# Mutating a minibinder against a DUF4376 domain-containing protein

Target, a DUF4376 domain-containing protein: MEKIYGTKKRQDCLVRTGRSKWILFYGFGKDDENSENGWEYRHTFDHKPTLSEVKELVVSAINTATEEKIINGFVWNGKAVYLSPENQLNFSAIERSEKIPYPLILKINEQEDGTPIYHTFENADDFIAFSQAACAYVIKTVQEGWKEKDEVDWTVFNLKSNNDEKVD

Starting binder: SLLNVDDLTKGQFERLLRYPEFFDNLQEFLDDDDDDDDDDDDDEEDYRYFFRLLLKMQKLFPGSEYSPRIEKMIEKFRRKR

The two are predicted to dock like this:
């Protein structure tokens, strides 16, 4: 699904726009809270989709957004932290290590031009606080993704489930 | 089976109008309808659906940036009947 800008509020729907053309609209967000216009996901079908096809796309969009929020959304001491799966593992290993020489300087991200962003951890307690905050953020973000998937109102798309379409 | 036009909000109609291919898809529908004689009930239901969609859009967006294209497409639909 692709992001399309210009919408002002969430209005999930599936609409027929031609003989075999259907458009799925899902979600709502803003890149900047002060923007008058936000974005929504859009997908075009060359056929009437099934509910299963719509579910697959919506769930995939939520999962992709959750992963992006994990990787790019954690901020520590005013610095954006790159929480790739590799960094999550490395931070966990450093937290458990008995022989880390402090102060510890780590590259925690890069700017858009590739310039490194460093943070200095003065002692193990400082690093443990960071690592625990990162873990809590990941857990919270995953749980928010699960909640979003559980809260989708599938009836707004006016499609029958597979069970409704056929009896064994 | 089709979404009921009366269930759409004004915002949903506007998003359709902002979709770059919306009017092209309707034009494509009108062009294809000329080539198919065998299934009049399905074509009539589809024609009614899209015509109702356009009439509702005309009512909701009078004098808007969309009005010239809406009215032009309504006229094309009327010529097909």
């Amino acid at each position: 699904m692709e992001k399309i800008y210009g919408t002002k509020k969430r209005q999930d729907c599936l609409v027929r726009t031609g003989r075999s053309k259907w458009i799925l609209f899902y979600g709502f967000g803003k890149d900047d809270e002060n923007s008058e216009n936000g974005w929504e996901y859009r997908h075009t079908f060359d056929h009437k989709p099934t509910l299963s096809e719509v579910k697959e796309l919506v769930v995939s969009a939520i999962n992709t957004a959750t992963e992006e929020k994990i990787i790019n959304g954690f901020v520590w001491n005013g610095k954006a932290v790159y929480l790739s799966p590799e960094n999550q593992l490395n931070f966990s290993a450093i937290e458990r290590s008995e022989k880390i020489p402090y102060p510890l300087i780590l590259k925690i991200n890069e700017q858009e031009d590739g310039t490194p962003i460093y943070h200095t951890f003065e002692n193990a307690d400082d690093f443990i606080a960071f690592s625990q905050a990162a873990c809590a953020y990941v857990i919270k973000t995953v749980q928010e993704g699960w909640k979003e998937k559980d809260e989708v109102d599938w009836t707004v798309f006016n499609l029958k489930s597979n069970n409704d379409e056929k009896v064994d | 089976s089709l979404l009921n036009v009366d269930d759409l909000t004004k915002g949903q109609f506007e998003r359709l109008l902002r979709y770059p291919e919306f009017f092209d898809n309707l034009q494509e529908f009108l062009d294809d309808d000329d080539d198919d004689d065998d299934d009049d009930d399905d074509d009539e239901e589809d024609y009614r659906y899209f015509f109702r969609l356009l009439l509702k859009m005309q009512k909701l967006f009078p004098g808007s940036e969309y009005s010239p294209r809406i009215e032009k497409m309504i006229e094309k639909f009327r010529r097909k009947r």

Every structure and effect described here comes from a computed prediction, not a measurement.

## Glycine 11 to alanine

Q: What does adding a methyl group in binder helix 1 do?

A: The calculation favors it, making this the working design. The starting binder has no reliable placement, whereas this one settles with Ala11 grazing target Lys9 and Gln11. Alanine may help by steadying the helix.

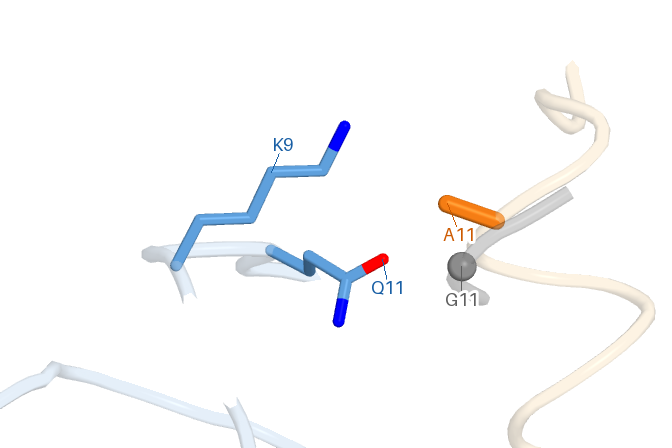
Glycine 11 to alanine near target Lys9 and Gln11, with old side chains gray, new ones orange and target residues blue. Only one of the repeated predictions is pictured each time, with dashes for its possible hydrogen bonds; the text counts only contacts that most of the models share.

## Aspartate 32 to asparagine, phenylalanine 50 to leucine

Q: How do these mutations in helices 2 and 3 fare?

A: The pair is disfavored and dropped. Binder Asp32 forms a salt bridge with target Arg19, and Phe50 rests against target Arg16, Thr17 and Gly18. Without the charge and ring, the binder's placement becomes uncertain; either loss could be responsible.

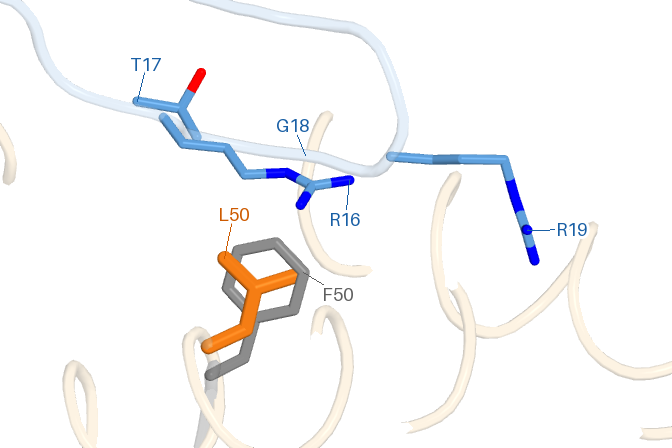
Phenylalanine 50 to leucine, with target Arg16, Thr17, Gly18 and Arg19.

## Aspartate 33 to isoleucine, aspartate 42 to glutamate

Q: What comes of replacing these acids in helices 2 and 3?

A: The calculation favors the pair, and both stay. Ile33 only brushes target Arg19, as aspartate does, and Glu42 newly grazes it, which explains little. Elsewhere, binder Leu3 gains packing on target Trp22, while target Thr17 exchanges binder Asn25 and Phe50 for Leu16 and Tyr19.

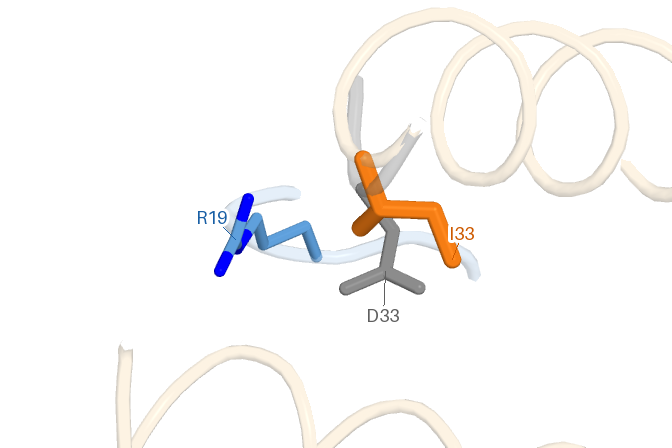
Aspartate 33 to isoleucine, with target Arg19.

## Phenylalanine 29 to asparagine

Q: What happens with a small polar residue here in helix 2?

A: It is strongly disfavored. Binder Phe29 lies against target Arg19, and with asparagine no dependable pose emerges. The ring probably offers arginine a broad surface that a short amide cannot.

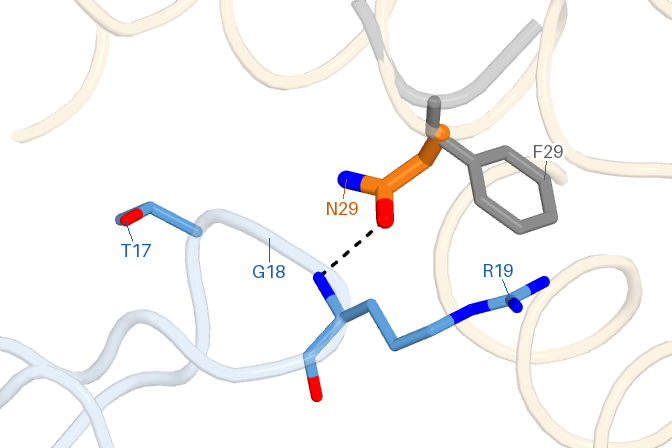
Phenylalanine 29 to asparagine, with target Thr17, Gly18 and Arg19.

## Aspartate 46 to tryptophan

Q: How does a large ring do here in helix 3?

A: The calculation strongly disfavors it. Binder Asp46 forms salt bridges with target Arg16 and Arg19, and the tryptophan variant cannot be placed reliably. Lost charge, added bulk or both may be the cause.

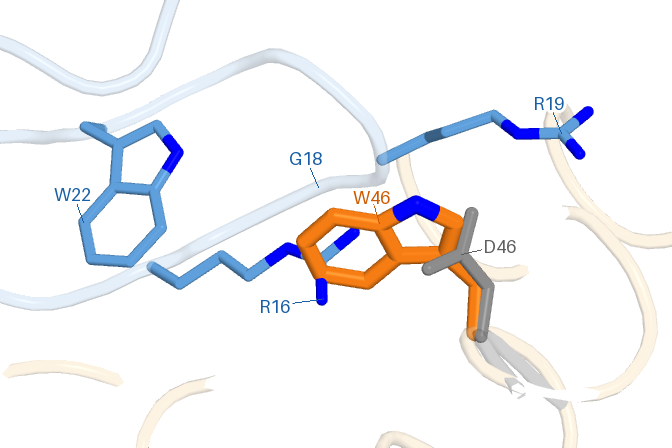
Aspartate 46 to tryptophan, laid onto the earlier pose, with target Arg16, Gly18, Arg19 and Trp22.

## Tyrosine 19 to aspartate

Q: What does an acid do in the loop after helix 1?

A: This step is disfavored, so tyrosine remains. Binder Tyr19 packs against target Thr17 and Ile23, whereas aspartate pairs with target Arg42 in a shifted pose. Binder Gln12 and Leu16 lose their contacts with target Cys13 and Val15, respectively, and gains elsewhere apparently do not compensate.

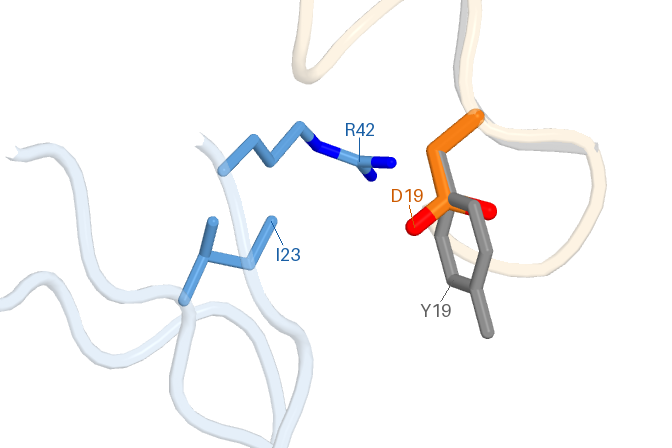
Tyrosine 19 to aspartate, with the old binder laid onto the new pose, near target Ile23 and Arg42.

## Leucine 16 to isoleucine

Q: Does moving a side-chain branch in helix 1 matter?

A: The calculation favors isoleucine, which joins the working design. Both residues touch target Val15 and Thr17, so the contacts do not explain the gain. Isoleucine may simply fit that surface more closely.

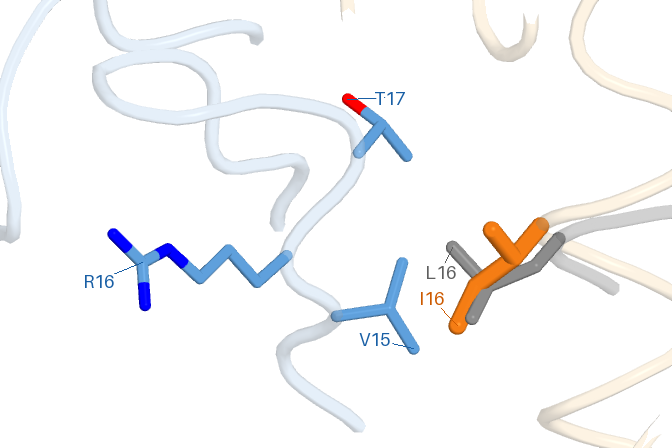
Leucine 16 to isoleucine, with target Val15, Arg16 and Thr17.

## Alanine 11 to phenylalanine, phenylalanine 22 to histidine

Q: What follows from these mutations in helices 1 and 2?

A: Together they are disfavored. Binder Phe11 makes fuller contact with target Gln11, while His22 trades packing on target Thr17 for a hydrogen bond to its backbone. Binder Asn25 also leaves target Gly18. Neither mutation can be blamed individually.

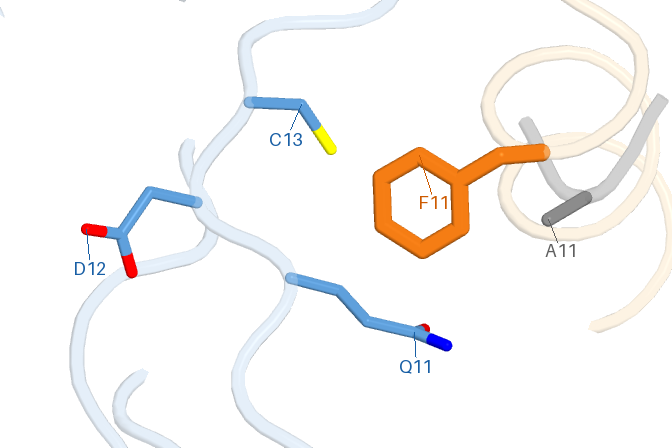
Alanine 11 to phenylalanine, with target Gln11, Asp12 and Cys13.

## Tyrosine 49 to phenylalanine

Q: What is the effect of removing this hydroxyl in helix 3?

A: The calculation disfavors its removal. Either ring lies against target Arg16, but binder Gln12 loses contact with target Val15. The hydroxyl may help orient the binder, though the contacts here give no clear reason.

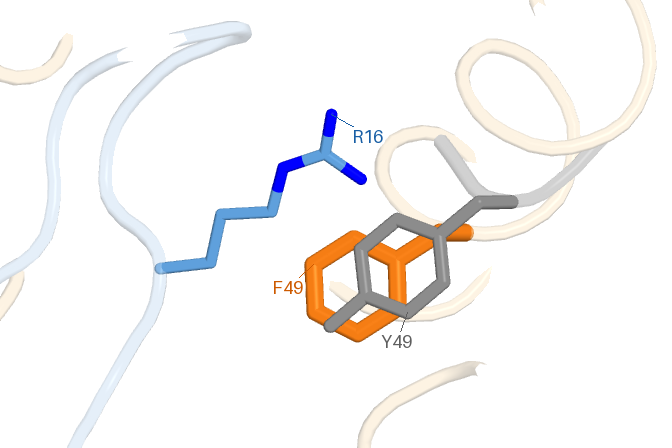
Tyrosine 49 to phenylalanine, with target Arg16.

## Tyrosine 19 to aspartate, alongside Ile16

Q: How does this loop mutation fare in the current working design?

A: Now it is favored and kept. Binder Asp19 retains the packing on target Thr17 and Ile23, hydrogen-bonds to Thr17 and forms a salt bridge with target Lys21, as binder Glu21 now also does. Only position 16 differs from the earlier attempt, so isoleucine may support a pose that suits the acid.

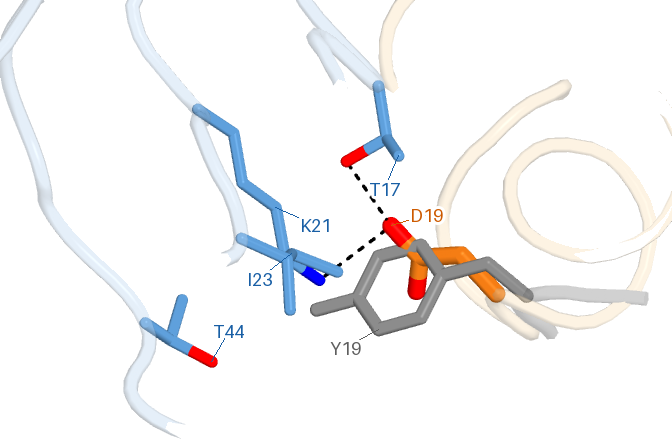
Tyrosine 19 to aspartate, with target Thr17, Lys21, Ile23 and Thr44.

## Isoleucine 16 to tyrosine, glutamate 21 to aspartate

Q: What about a larger residue in helix 1 and a shorter acid in helix 2?

A: The combination is strongly disfavored, and no trustworthy pose remains. Tyrosine may crowd target Val15 and Thr17, where binder Ile16 sits, or aspartate may fall short of target Lys21, which binder Glu21 reaches.

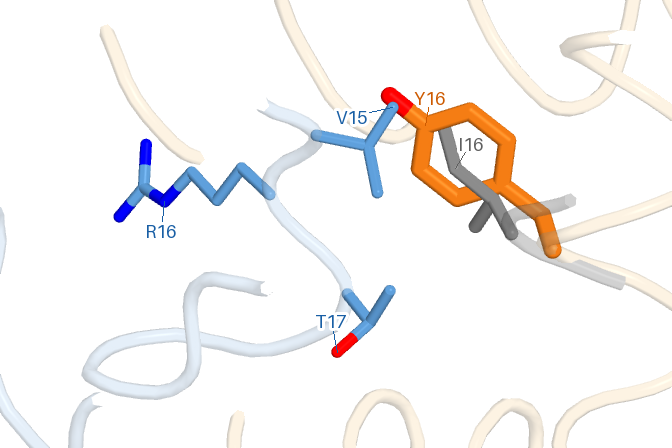
Isoleucine 16 to tyrosine, with target Val15, Arg16 and Thr17.

## Alanine 11 to isoleucine, aspartate 43 to methionine

Q: How do these hydrophobic residues in helices 1 and 3 perform?

A: The calculation is essentially indifferent, and neither is kept. Binder Ile11 leans more fully on target Gln11, while Met43 replaces a salt bridge to target Arg19 with packing. The effects may be small or may cancel.

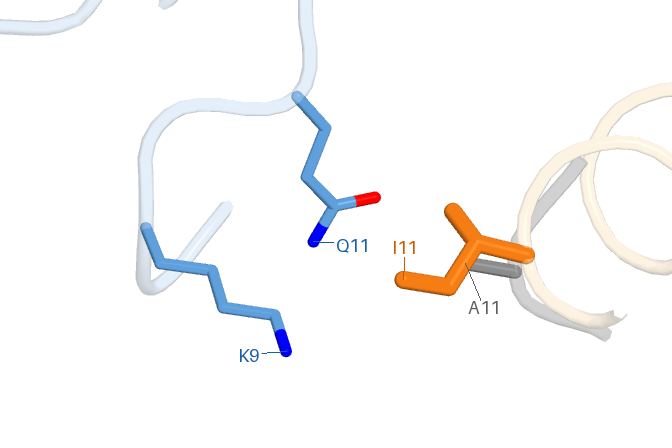
Alanine 11 to isoleucine, with target Lys9 and Gln11.

## Isoleucine 16 to aspartate, phenylalanine 50 to glutamate

Q: What happens with acids at these positions in helices 1 and 3?

A: They are strongly disfavored. Binder Ile16 covers target Val15 and Thr17, and Phe50 covers target Arg16, Gly18 and Arg19; the variant has no reliable placement. Nearby arginines apparently cannot make up for losing both hydrophobic side chains.

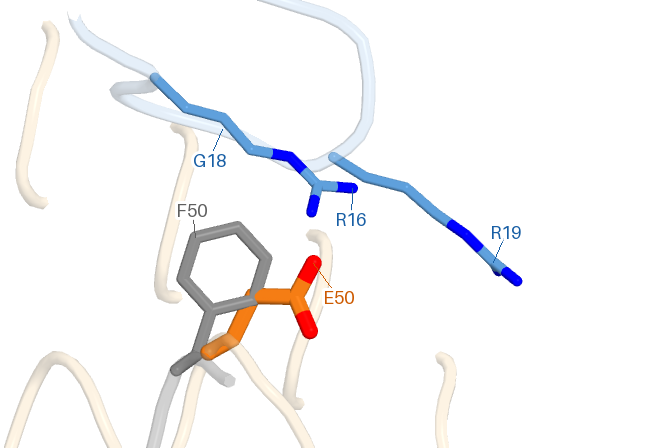
Phenylalanine 50 to glutamate, laid onto the earlier pose, with target Arg16, Gly18 and Arg19.

## Phenylalanine 22 to leucine

Q: How does an aliphatic side chain compare here in helix 2?

A: The calculation strongly disfavors leucine. It still touches target Thr17, but the pose shifts. Binder Asp19 loses its hold on Thr17 and binder Gln12 leaves target Val15, although binder Tyr49 gains a hydrogen bond to target Arg16's backbone. The phenyl ring probably helps position its neighbors.

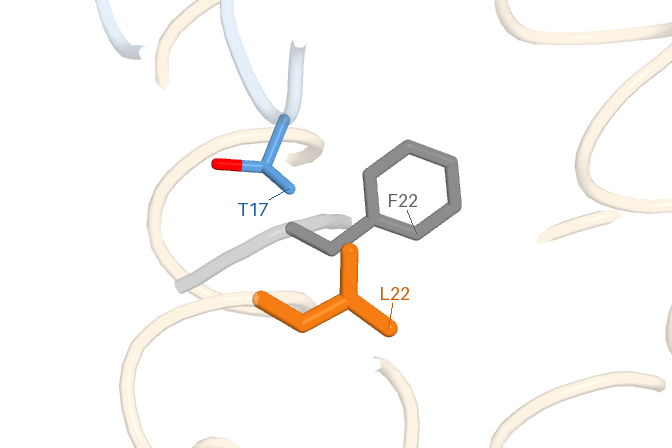
Phenylalanine 22 to leucine, with target Thr17.

## Leucine 3 to valine, arginine 15 to serine

Q: What do smaller residues in the opening loop and helix 1 bring?

A: The pair is favored and carried forward, with a shifted pose. Binder position 3 moves from target Trp22 and Asn158 to Val15, and binder Leu2 takes up target Arg16 and Trp22. Binder Ser15 still touches target Phe25 but trades arginine's salt bridge with target Glu40 for hydrogen bonds to target Arg42. Binder Gln12 and Ile16 leave target Val15. The credit cannot be divided between the mutations.

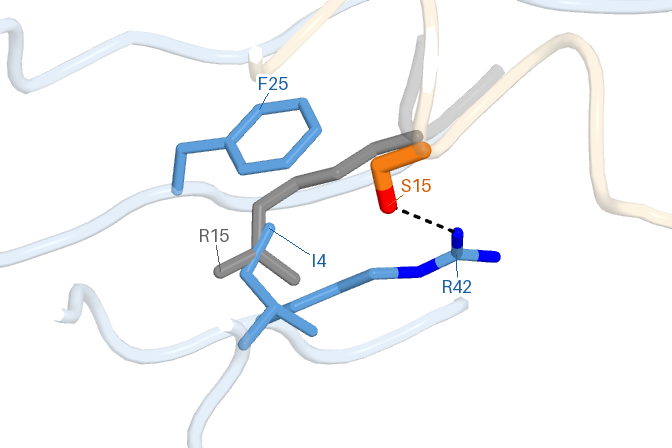
Arginine 15 to serine, with the old binder laid onto the new pose, near target Ile4, Phe25 and Arg42.

## Asparagine 25 to aspartate

Q: What does adding a charge here in helix 2 do?

A: It is neither favored nor disfavored, so asparagine stays. Binder Asn25 skims target Thr17, Gly18 and Lys21, while aspartate forms a salt bridge with Lys21. Such a pairing may gain little over contact with water.

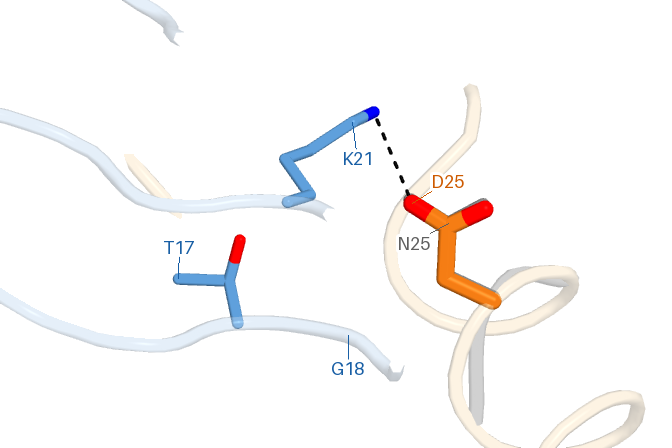
Asparagine 25 to aspartate, with target Thr17, Gly18 and Lys21.

## What this target wants from a binder

The best design carries Val3, Ala11, Ser15, Ile16, Asp19, Ile33 and Glu42. The calculation strongly favors it over the start and predicts its interface confidently.

Final binder: SLVNVDDLTKAQFESILRDPEFFDNLQEFLDDIDDDDDDDDEDEEDYRYFFRLLLKMQKLFPGSEYSPRIEKMIEKFRRKR

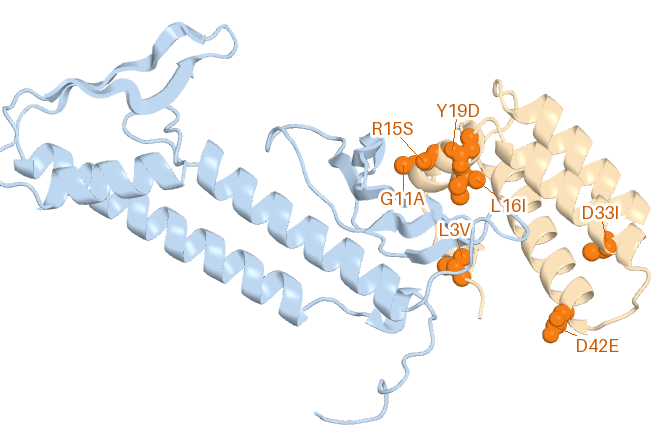
The final complex, with the target pale blue, the binder pale orange and mutated side chains as orange spheres.

Around the target's Arg16 to Arg19 stretch, the predictions favor both rings and acids. Binder Phe22, Phe29, Tyr49 and Phe50 provide packing, while Asp32, Asp43 and Asp46 pair with the arginines.

Along the target's strands, they favor compact hydrophobic residues: binder Leu2, Val3 and Leu8 cover target Trp22, Val15 and Cys13, and Ile16 meets target Thr17 and Phe25. Polar partners complete the modelled interface, with binder Gln12 bonding to target Gln11 and Glu40, and binder Ser15 and Asp19 to target Arg42.

The predictions argue against removing the rings at binder positions 22 and 29, the hydroxyl at 49, or replacing Asp46 with tryptophan. Caution about losing Ile16, Asp32 or Phe50 rests on paired mutations. An extra salt bridge is not automatically favored, and as position 19 shows, a mutation's value can depend on the rest of the binder.